# Designing a minibinder against an Lrp/AsnC family regulator

How does a small protein hold on to a strand that lies beside a helix? The strand offers backbone groups for hydrogen bonding, while the surrounding surface mixes greasy side chains with polar and charged ones. A binder has to accommodate both kinds of chemistry at once.

Our target is an Lrp/AsnC family transcriptional regulator from Alicyclobacillaceae: MFDGLDGIDEVDLKIIKFLQEDGRMSYREIADQIGVAERTVRLRVSQLRSSGVLQIVGVVNPIKVGLKMIAAIQMAIAPEQLDSCIRTLNEMPEVRFVALTSGEYHLMVEVMSRSHEELGEFIQKRLNGIAGVQKTNVIMELKILKNQFRFVR

We start from this 63-residue minibinder: MEKVKAEAKRDKETGIVDMDIYDEKGELKQHFYMPFESKEEFLKFLKVLLADYDYTLKFEEVN

Predicted structure:
Amino acid sequence: MFDGLDGIDEVDLKIIKFLQEDGRMSYREIADQIGVAERTVRLRVSQLRSSGVLQIVGVVNPIKVGLKMIAAIQMAIAPEQLDSCIRTLNEMPEVRFVALTSGEYHLMVEVMSRSHEELGEFIQKRLNGIAGVQKTNVIMELKILKNQFRFVR
Amino acid sequence: MEKVKAEAKRDKETGIVDMDIYDEKGELKQHFYMPFESKEEFLKFLKVLLADYDYTLKFEEVN
Repeated sequence: MFDGLDGIDEVDLKIIKFLQEDGRMSYREIADQIGVAERTVRLRVSQLRSSGVLQIVGVVNPIKVGLKMIAAIQMAIAPEQLDSCIRTLNEMPEVRFVALTSGEYHLMVEVMSRSHEELGEFIQKRLNGIAGVQKTNVIMELKILKNQFRFVR
Repeated sequence: MEKVKAEAKRDKETGIVDMDIYDEKGELKQHFYMPFESKEEFLKFLKVLLADYDYTLKFEEVN
């Protein structure tokens, strides 16, 4: 019936919905809820994970582990250094998110730090030293009003 | 040592600093929009941020 996603069918979507709520929900319980064999659920989860559709991870609240400074940084990068800049940024544990963007800036990154001083050191020592960085716009996320990981309803 | 000019305004009610940092050619190098609990906290941040620069600061508090 539903197949608006390449290779994702209605059974797959039901499995995803349960695992979005509880990544440790047993395959037997999921199978009972859906009305399929447990073996079917196990196979589908394996396929969803190997294809990169589904990841099962623990999500940490960054504020509760002391990472209370969250900055969105837009970066303008000289075209010839863009690929190397992305590789460098992807290796930095302080950088949670890297996106290629349209417009005046070319990258948007999200950085989490414990303090103003740590953020300043990261920018001065790590970020500004990347070849090709032409200018940056540093925006503090003052309050997170919504932060959901529910993509399939 | 490379020289930069920082121009910052801090809103006393929100604590938000709106700062532009210009290079020697007068081109915008970096913009910041972030809160600090005090002028002292901002100045400490600025010293770290611009540790490798010879800089001037134009600072004012508003509201």

Every structure here is a model, and each verdict on binding is a prediction drawn from it, with nothing measured.

The binder's third strand, from Lys29 to Phe36, runs along the target's Thr136 to Met140. Its first helix and the following loop face the target's helical stretch from His116 to Gln124. Throughout, residues numbered above 63 belong to the target and the rest to the binder. Each trial modifies the running best.

## 1. Tyr33→Leu

Does Tyr33→Leu make the binder bind better? No, predicted binding stays about the same. This strand residue hydrogen-bonds to the target's Val138 and Met140 through its backbone, which leucine does equally well. The ring appears dispensable, but the starting design remains the running best.

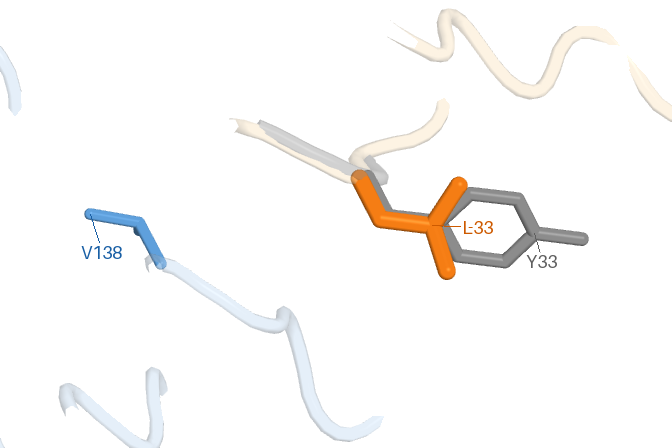
Tyr33→Leu beside the target's Val138, with the old side chain gray, the new one orange and target residues blue. In every panel, a dashed line is a polar contact in that particular model; only those that persist from model to model count as bonds in the text.

## 2. Gln30→Ser and Val48→Ile

How does the variant with Gln30→Ser and Val48→Ile compare with the running best? It is predicted to bind far more tightly. On the strand, serine keeps glutamine's hydrogen bond to Thr136 and gives up the one to Asn128. On the helix, isoleucine retains valine's contacts with Gly120 and Glu121 and extends to Glu117, while the binder's Ala51 now meets Gln124.

Closer helix packing is a plausible explanation, but we cannot divide the credit between the edits. Both are carried forward.

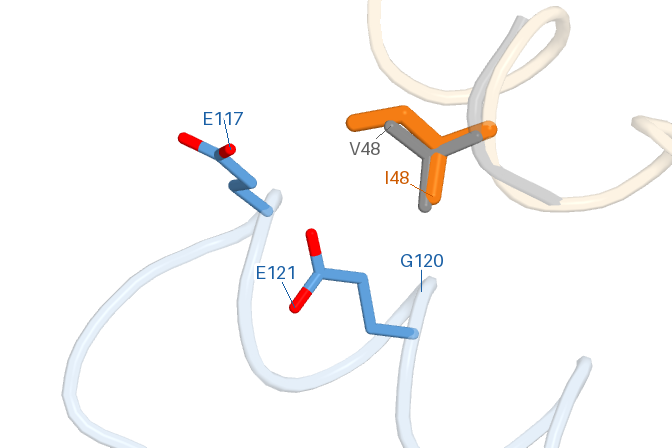
Val48→Ile beside the target's Glu117, Gly120 and Glu121.

## 3. Phe45→Leu

After Phe45→Leu, how well does this binder bind? Probably much less well than before. The phenylalanine on the binder's helix rests against His116 and Gly120, which leucine hardly reaches. Glycine has no side chain, so it likely leaves a hollow that a broad ring fills better. Phe45 stays.

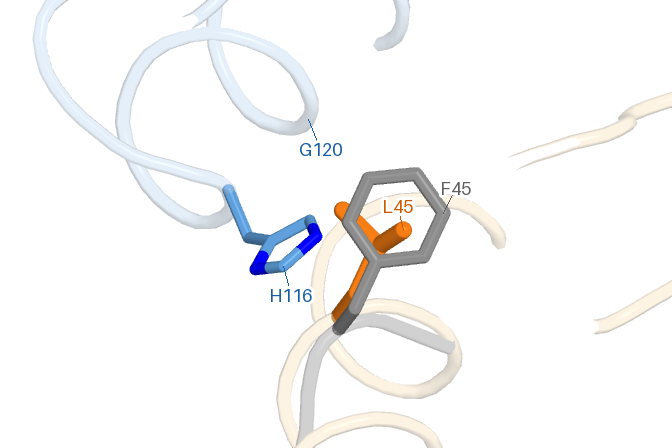
Phe45→Leu beside the target's His116 and Gly120.

## 4. Phe36→Val

Does Phe36→Val improve binding? No, predicted binding falls sharply. At the end of the strand, valine still touches His116, as phenylalanine did, but the binder's Met34 trades its contact with Leu119 for one with His116. The ring may help organize the neighboring packing, and we keep it.

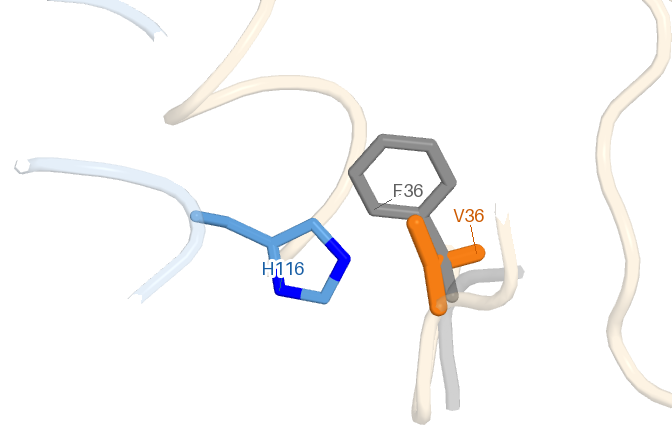
Phe36→Val beside the target's His116.

## 5. Asp52→Phe

How does the Asp52→Phe variant measure up to the running best? It is expected to bind more weakly. The loop aspartate hydrogen-bonds to Gln124, whereas phenylalanine can only lean against it. The target's amide seems better served by a polar partner, so Asp52 stays.

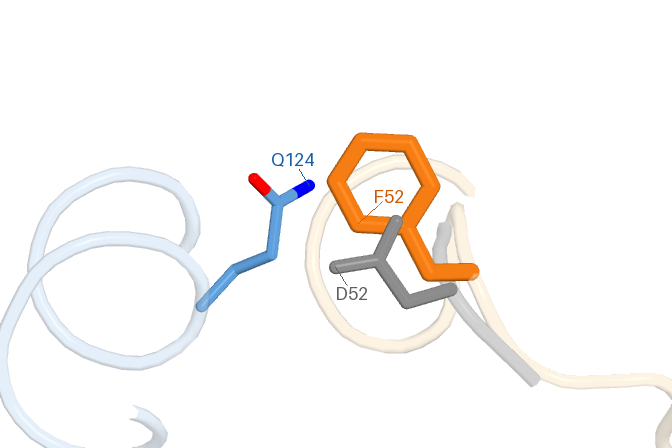
Asp52→Phe beside the target's Gln124.

## 6. Ala51→Leu

After Ala51→Leu, how well does the binder hold? Probably about as well as before. Either residue at this loop position lies against Gln124, and the larger one finds no new partner. Extra bulk apparently adds little, and Ala51 remains.

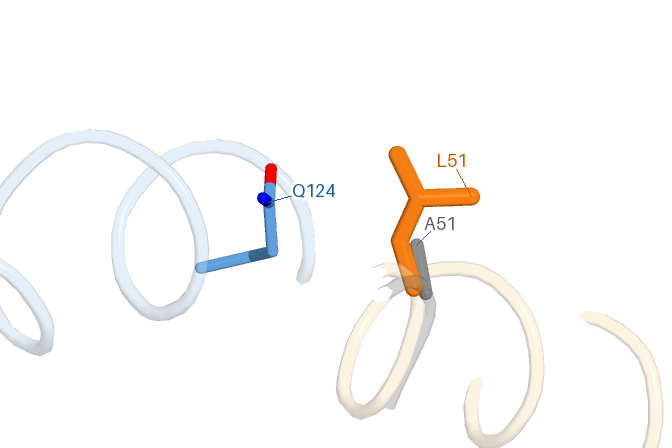
Ala51→Leu beside the target's Gln124.

## 7. Phe32→Tyr

Does Phe32→Tyr strengthen binding? Yes, predicted binding goes up. Phenylalanine on the strand touches Ile123 and Val138, while tyrosine in this model keeps only Val138. The binder's Ser30 also shifts from hydrogen-bonding with Thr136 to simply resting against it. These contacts do not explain the gain, but Tyr32 joins the running best.

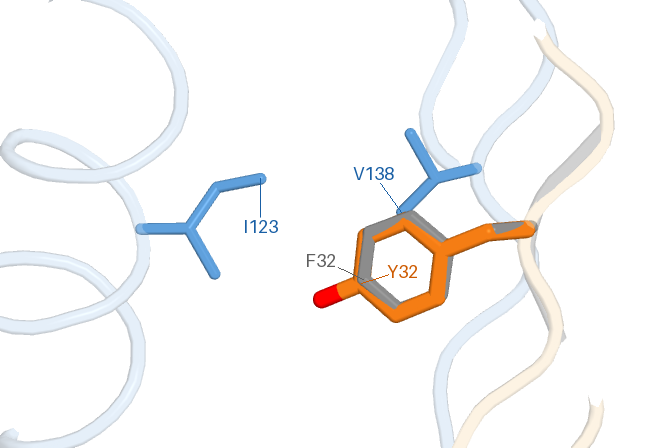
Phe32→Tyr beside the target's Ile123 and Val138.

## 8. Met34→Glu

How does the Met34→Glu variant bind relative to the running best? Far more weakly, by prediction. Methionine reaches from the strand to the hydrophobic Leu119 and Met140. Glutamate keeps Met140 and gains packing and a hydrogen bond with His116, but loses Leu119. The new bond probably cannot repay the cost of placing a charge in greasy surroundings. Met34 stays.

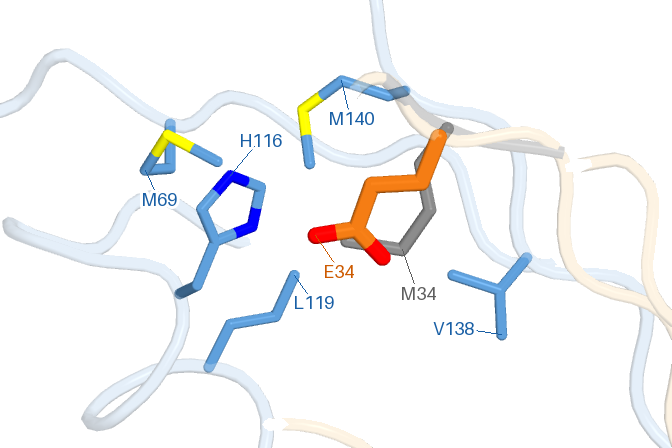
Met34→Glu among the target's Met69, His116, Leu119, Val138 and Met140.

## 9. His31→Tyr

After His31→Tyr, how well does this binder bind? Probably less well than before. The backbone bonds to Thr136 and Val138 survive, but histidine's hydrogen bond to Asn137 gives way to simple packing. Farther off, a salt bridge between the binder's Lys44 and Glu117 also disappears. Either loss could contribute, and we keep His31.

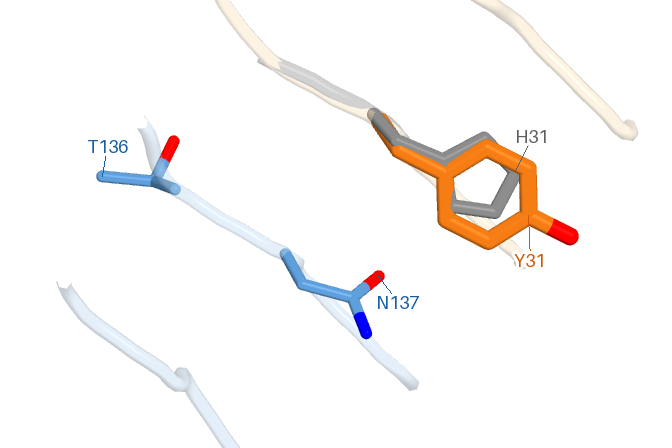
His31→Tyr beside the target's Thr136 and Asn137.

## 10. Glu41→Phe

Does Glu41→Phe help the binder? No, it is predicted to bind much worse. This helix glutamate only grazes His116, and phenylalanine makes no consistent contact with the target. So small a change in contacts hardly explains the drop, though a negative charge near the histidine may matter. Glu41 stays.

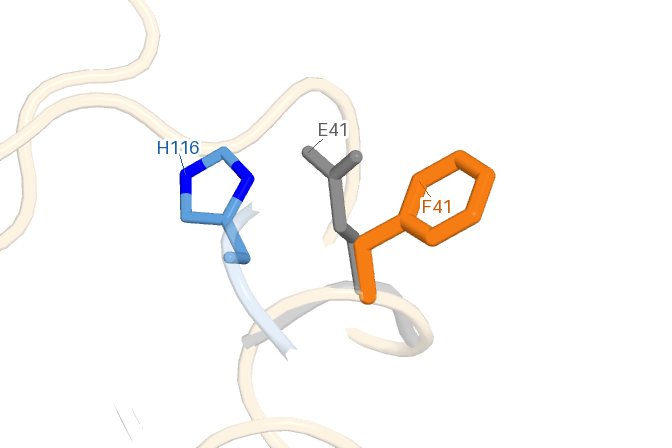
Glu41→Phe near the target's His116.

## 11. Phe45→Ser

How does the Phe45→Ser variant compare with the running best? It is expected to bind far more weakly. The ring that covered His116 and Gly120 is gone, and the binder can no longer be placed reliably on the target. Together with the leucine result, this suggests that the position needs a large nonpolar surface. We keep Phe45.

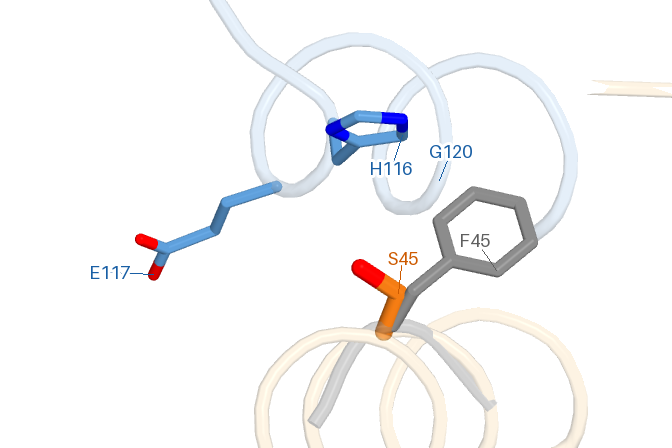
Phe45→Ser near the target's His116, Glu117 and Gly120.

## 12. Ile48→Tyr

After Ile48→Tyr, how well does the binder hold? Probably much less well than before. Isoleucine spans Glu117, Gly120 and Glu121, but tyrosine touches only Glu117, and the binder's Ala51 loses Gln124. The ring may be too bulky to let the helices sit close together. Ile48 remains.

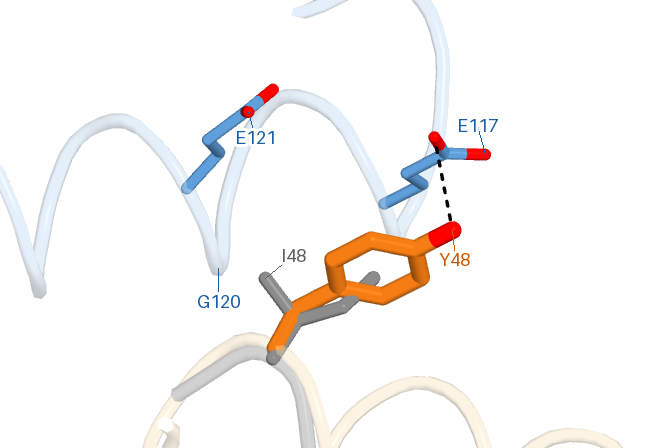
Ile48→Tyr beside the target's Glu117, Gly120 and Glu121.

## 13. Phe36→Leu

Does Phe36→Leu give better binding? No, predicted binding drops steeply. Like valine, leucine preserves the contact with His116, yet the binder's Met34 again loses Leu119. The repetition suggests that the ring supports its neighbor in a way these smaller aliphatic groups cannot. Phe36 stays.

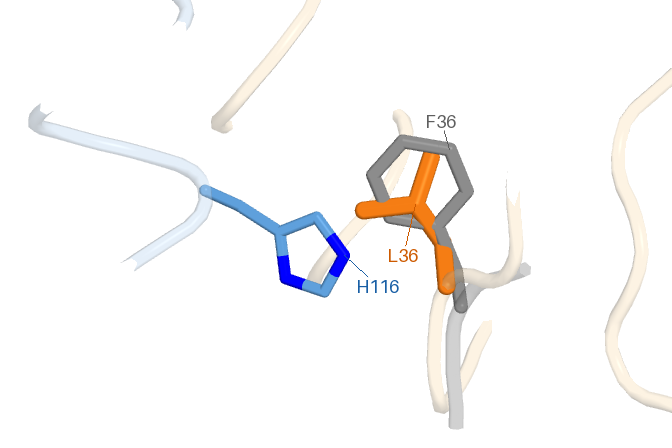
Phe36→Leu beside the target's His116.

## 14. Tyr32→Glu

How does the Tyr32→Glu variant fare against the running best? It is predicted to bind far more weakly. Tyrosine lies against Val138, whereas glutamate leaves the model with no trustworthy binding arrangement. This hydrophobic patch accepts phenylalanine or tyrosine, so losing the ring, adding a charge, or both are likely responsible. Tyr32 is retained.

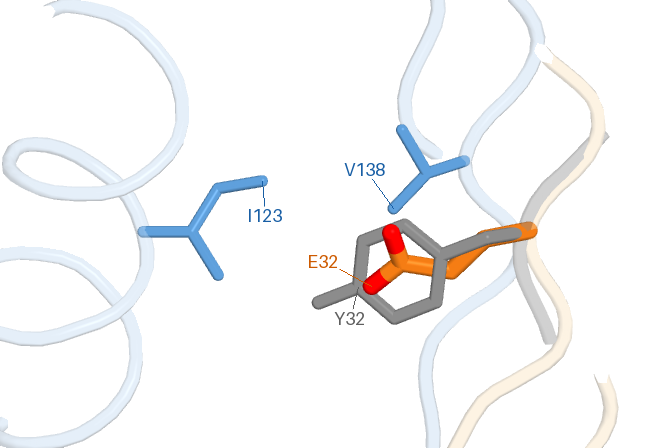
Tyr32→Glu near the target's Ile123 and Val138.

## 15. Pro35→Lys

After Pro35→Lys, how well does this binder bind? Probably better than before. Both residues make a backbone hydrogen bond to His116 and lie against Met140 and Leu142, so the contacts leave the gain unexplained. Perhaps removing proline's constraint lets the strand settle, while lysine's hydrocarbon stem preserves the packing. Lys35 is carried forward.

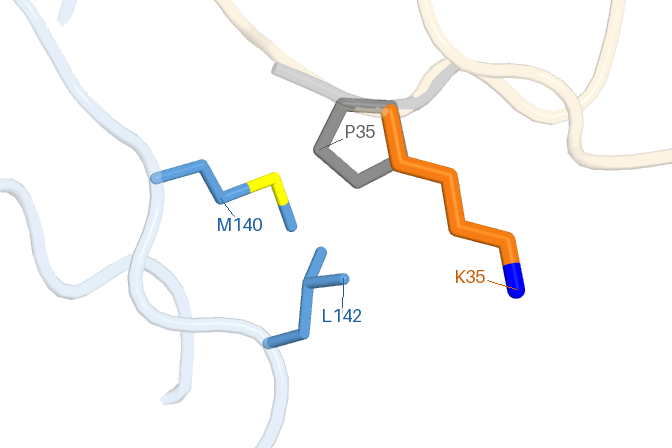
Pro35→Lys beside the target's Met140 and Leu142.

## 16. Met34→Phe and Lys35→Thr

Do Met34→Phe and Lys35→Thr together improve binding? No, the prediction is much worse. Phenylalanine keeps methionine's partners, Leu119 and Met140, and adds His116, Val138 and Ile139. Threonine keeps lysine's contacts, while the binder's Glu41 loses touch with His116.

More contacts need not mean a better fit. The ring may crowd the site, but neither edit is tested alone, so the cause stays open. Both are dropped.

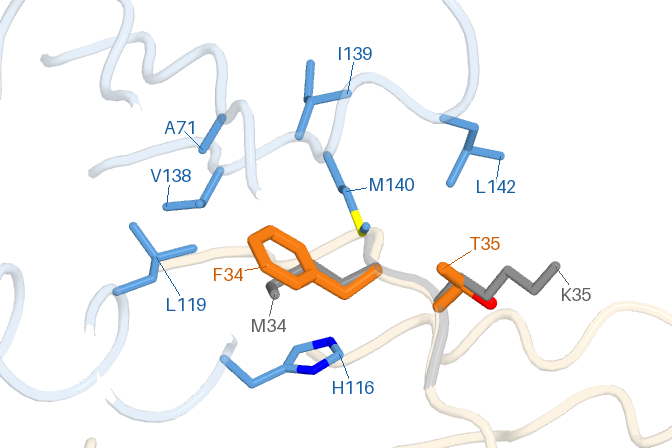
Met34→Phe and Lys35→Thr among target residues including His116, Leu119, Val138, Ile139, Met140 and Leu142.

## 17. His31→Ile

How does the His31→Ile variant compare with the running best? It is expected to bind more weakly. Strand pairing persists, but isoleucine can only pack against Asn137, where histidine forms a hydrogen bond. The binder's Tyr32, which touches Ile123 in the running best, also loses that contact. Since tyrosine and isoleucine both forfeit the Asn137 bond, it is the likeliest common cause. His31 stays.

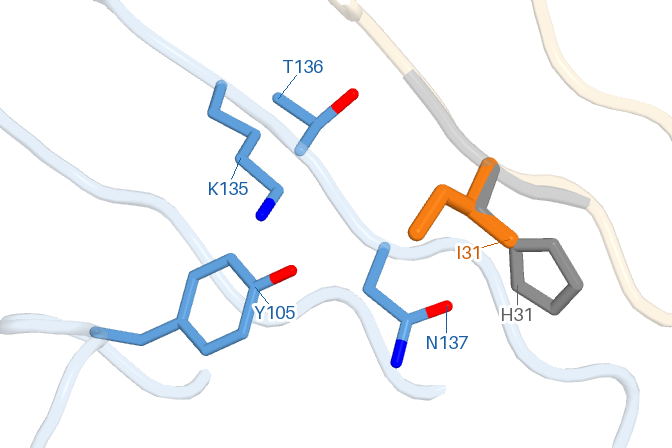
His31→Ile near the target's Tyr105, Lys135, Thr136 and Asn137.

## 18. Phe45→Tyr and Ile48→Val

After Phe45→Tyr and Ile48→Val, how well does the binder hold? Probably much less well than before. Tyrosine still covers His116 and Gly120, while valine keeps Gly120 and Glu121 but falls short of Glu117. Elsewhere, the binder's Tyr32 loses Ile123 and its Glu41 loses His116. The added hydroxyl, the shorter side chain or both could be unsettling the fit. Neither edit is kept.

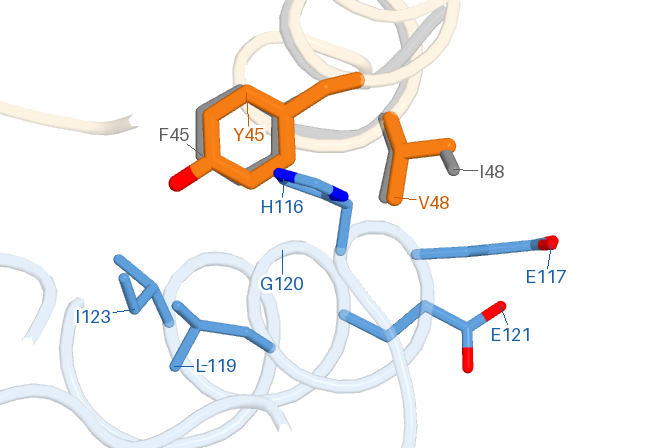
Phe45→Tyr and Ile48→Val along the target's helix, with His116, Glu117, Leu119, Gly120, Glu121 and Ile123.

## What does this target want?

The overall best comes from trial 15. It carries Gln30→Ser, Phe32→Tyr, Pro35→Lys and Val48→Ile, has a confidently modeled interface, and is predicted to bind far better than the starting design.

Its sequence is: MEKVKAEAKRDKETGIVDMDIYDEKGELKSHYYMKFESKEEFLKFLKILLADYDYTLKFEEVN

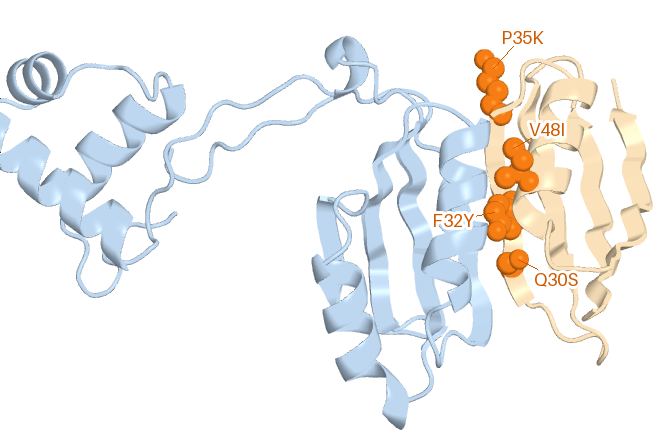
The final complex, with the target pale blue, the binder pale orange and side chains that differ from the start as orange spheres.

The predictions favor a binder strand whose backbone, at positions 29, 31 and 33, pairs with the target's Thr136, Val138 and Met140. Along that strand, they favor histidine at 31 to hydrogen-bond with Asn137, tyrosine at 32 against Ile123 and Val138, and methionine at 34 against Leu119 and Met140. Lysine is preferred to proline at 35, and phenylalanine suits position 36 beside His116.

Facing the target's helix, they favor phenylalanine at 45 over His116 and Gly120, glutamate at 41 near His116, and aspartate at 52 to hydrogen-bond with Gln124. Isoleucine at 48 and serine at 30 are favored as a pair, their separate contributions unknown. Positions 33 and 51 tolerate leucine without benefit.

The predictions argue against glutamate at 32 or 34, smaller side chains at 36 or 45, bulky rings at 41 or 48, and trading the side-chain hydrogen bonds at 31 and 52 for packing alone.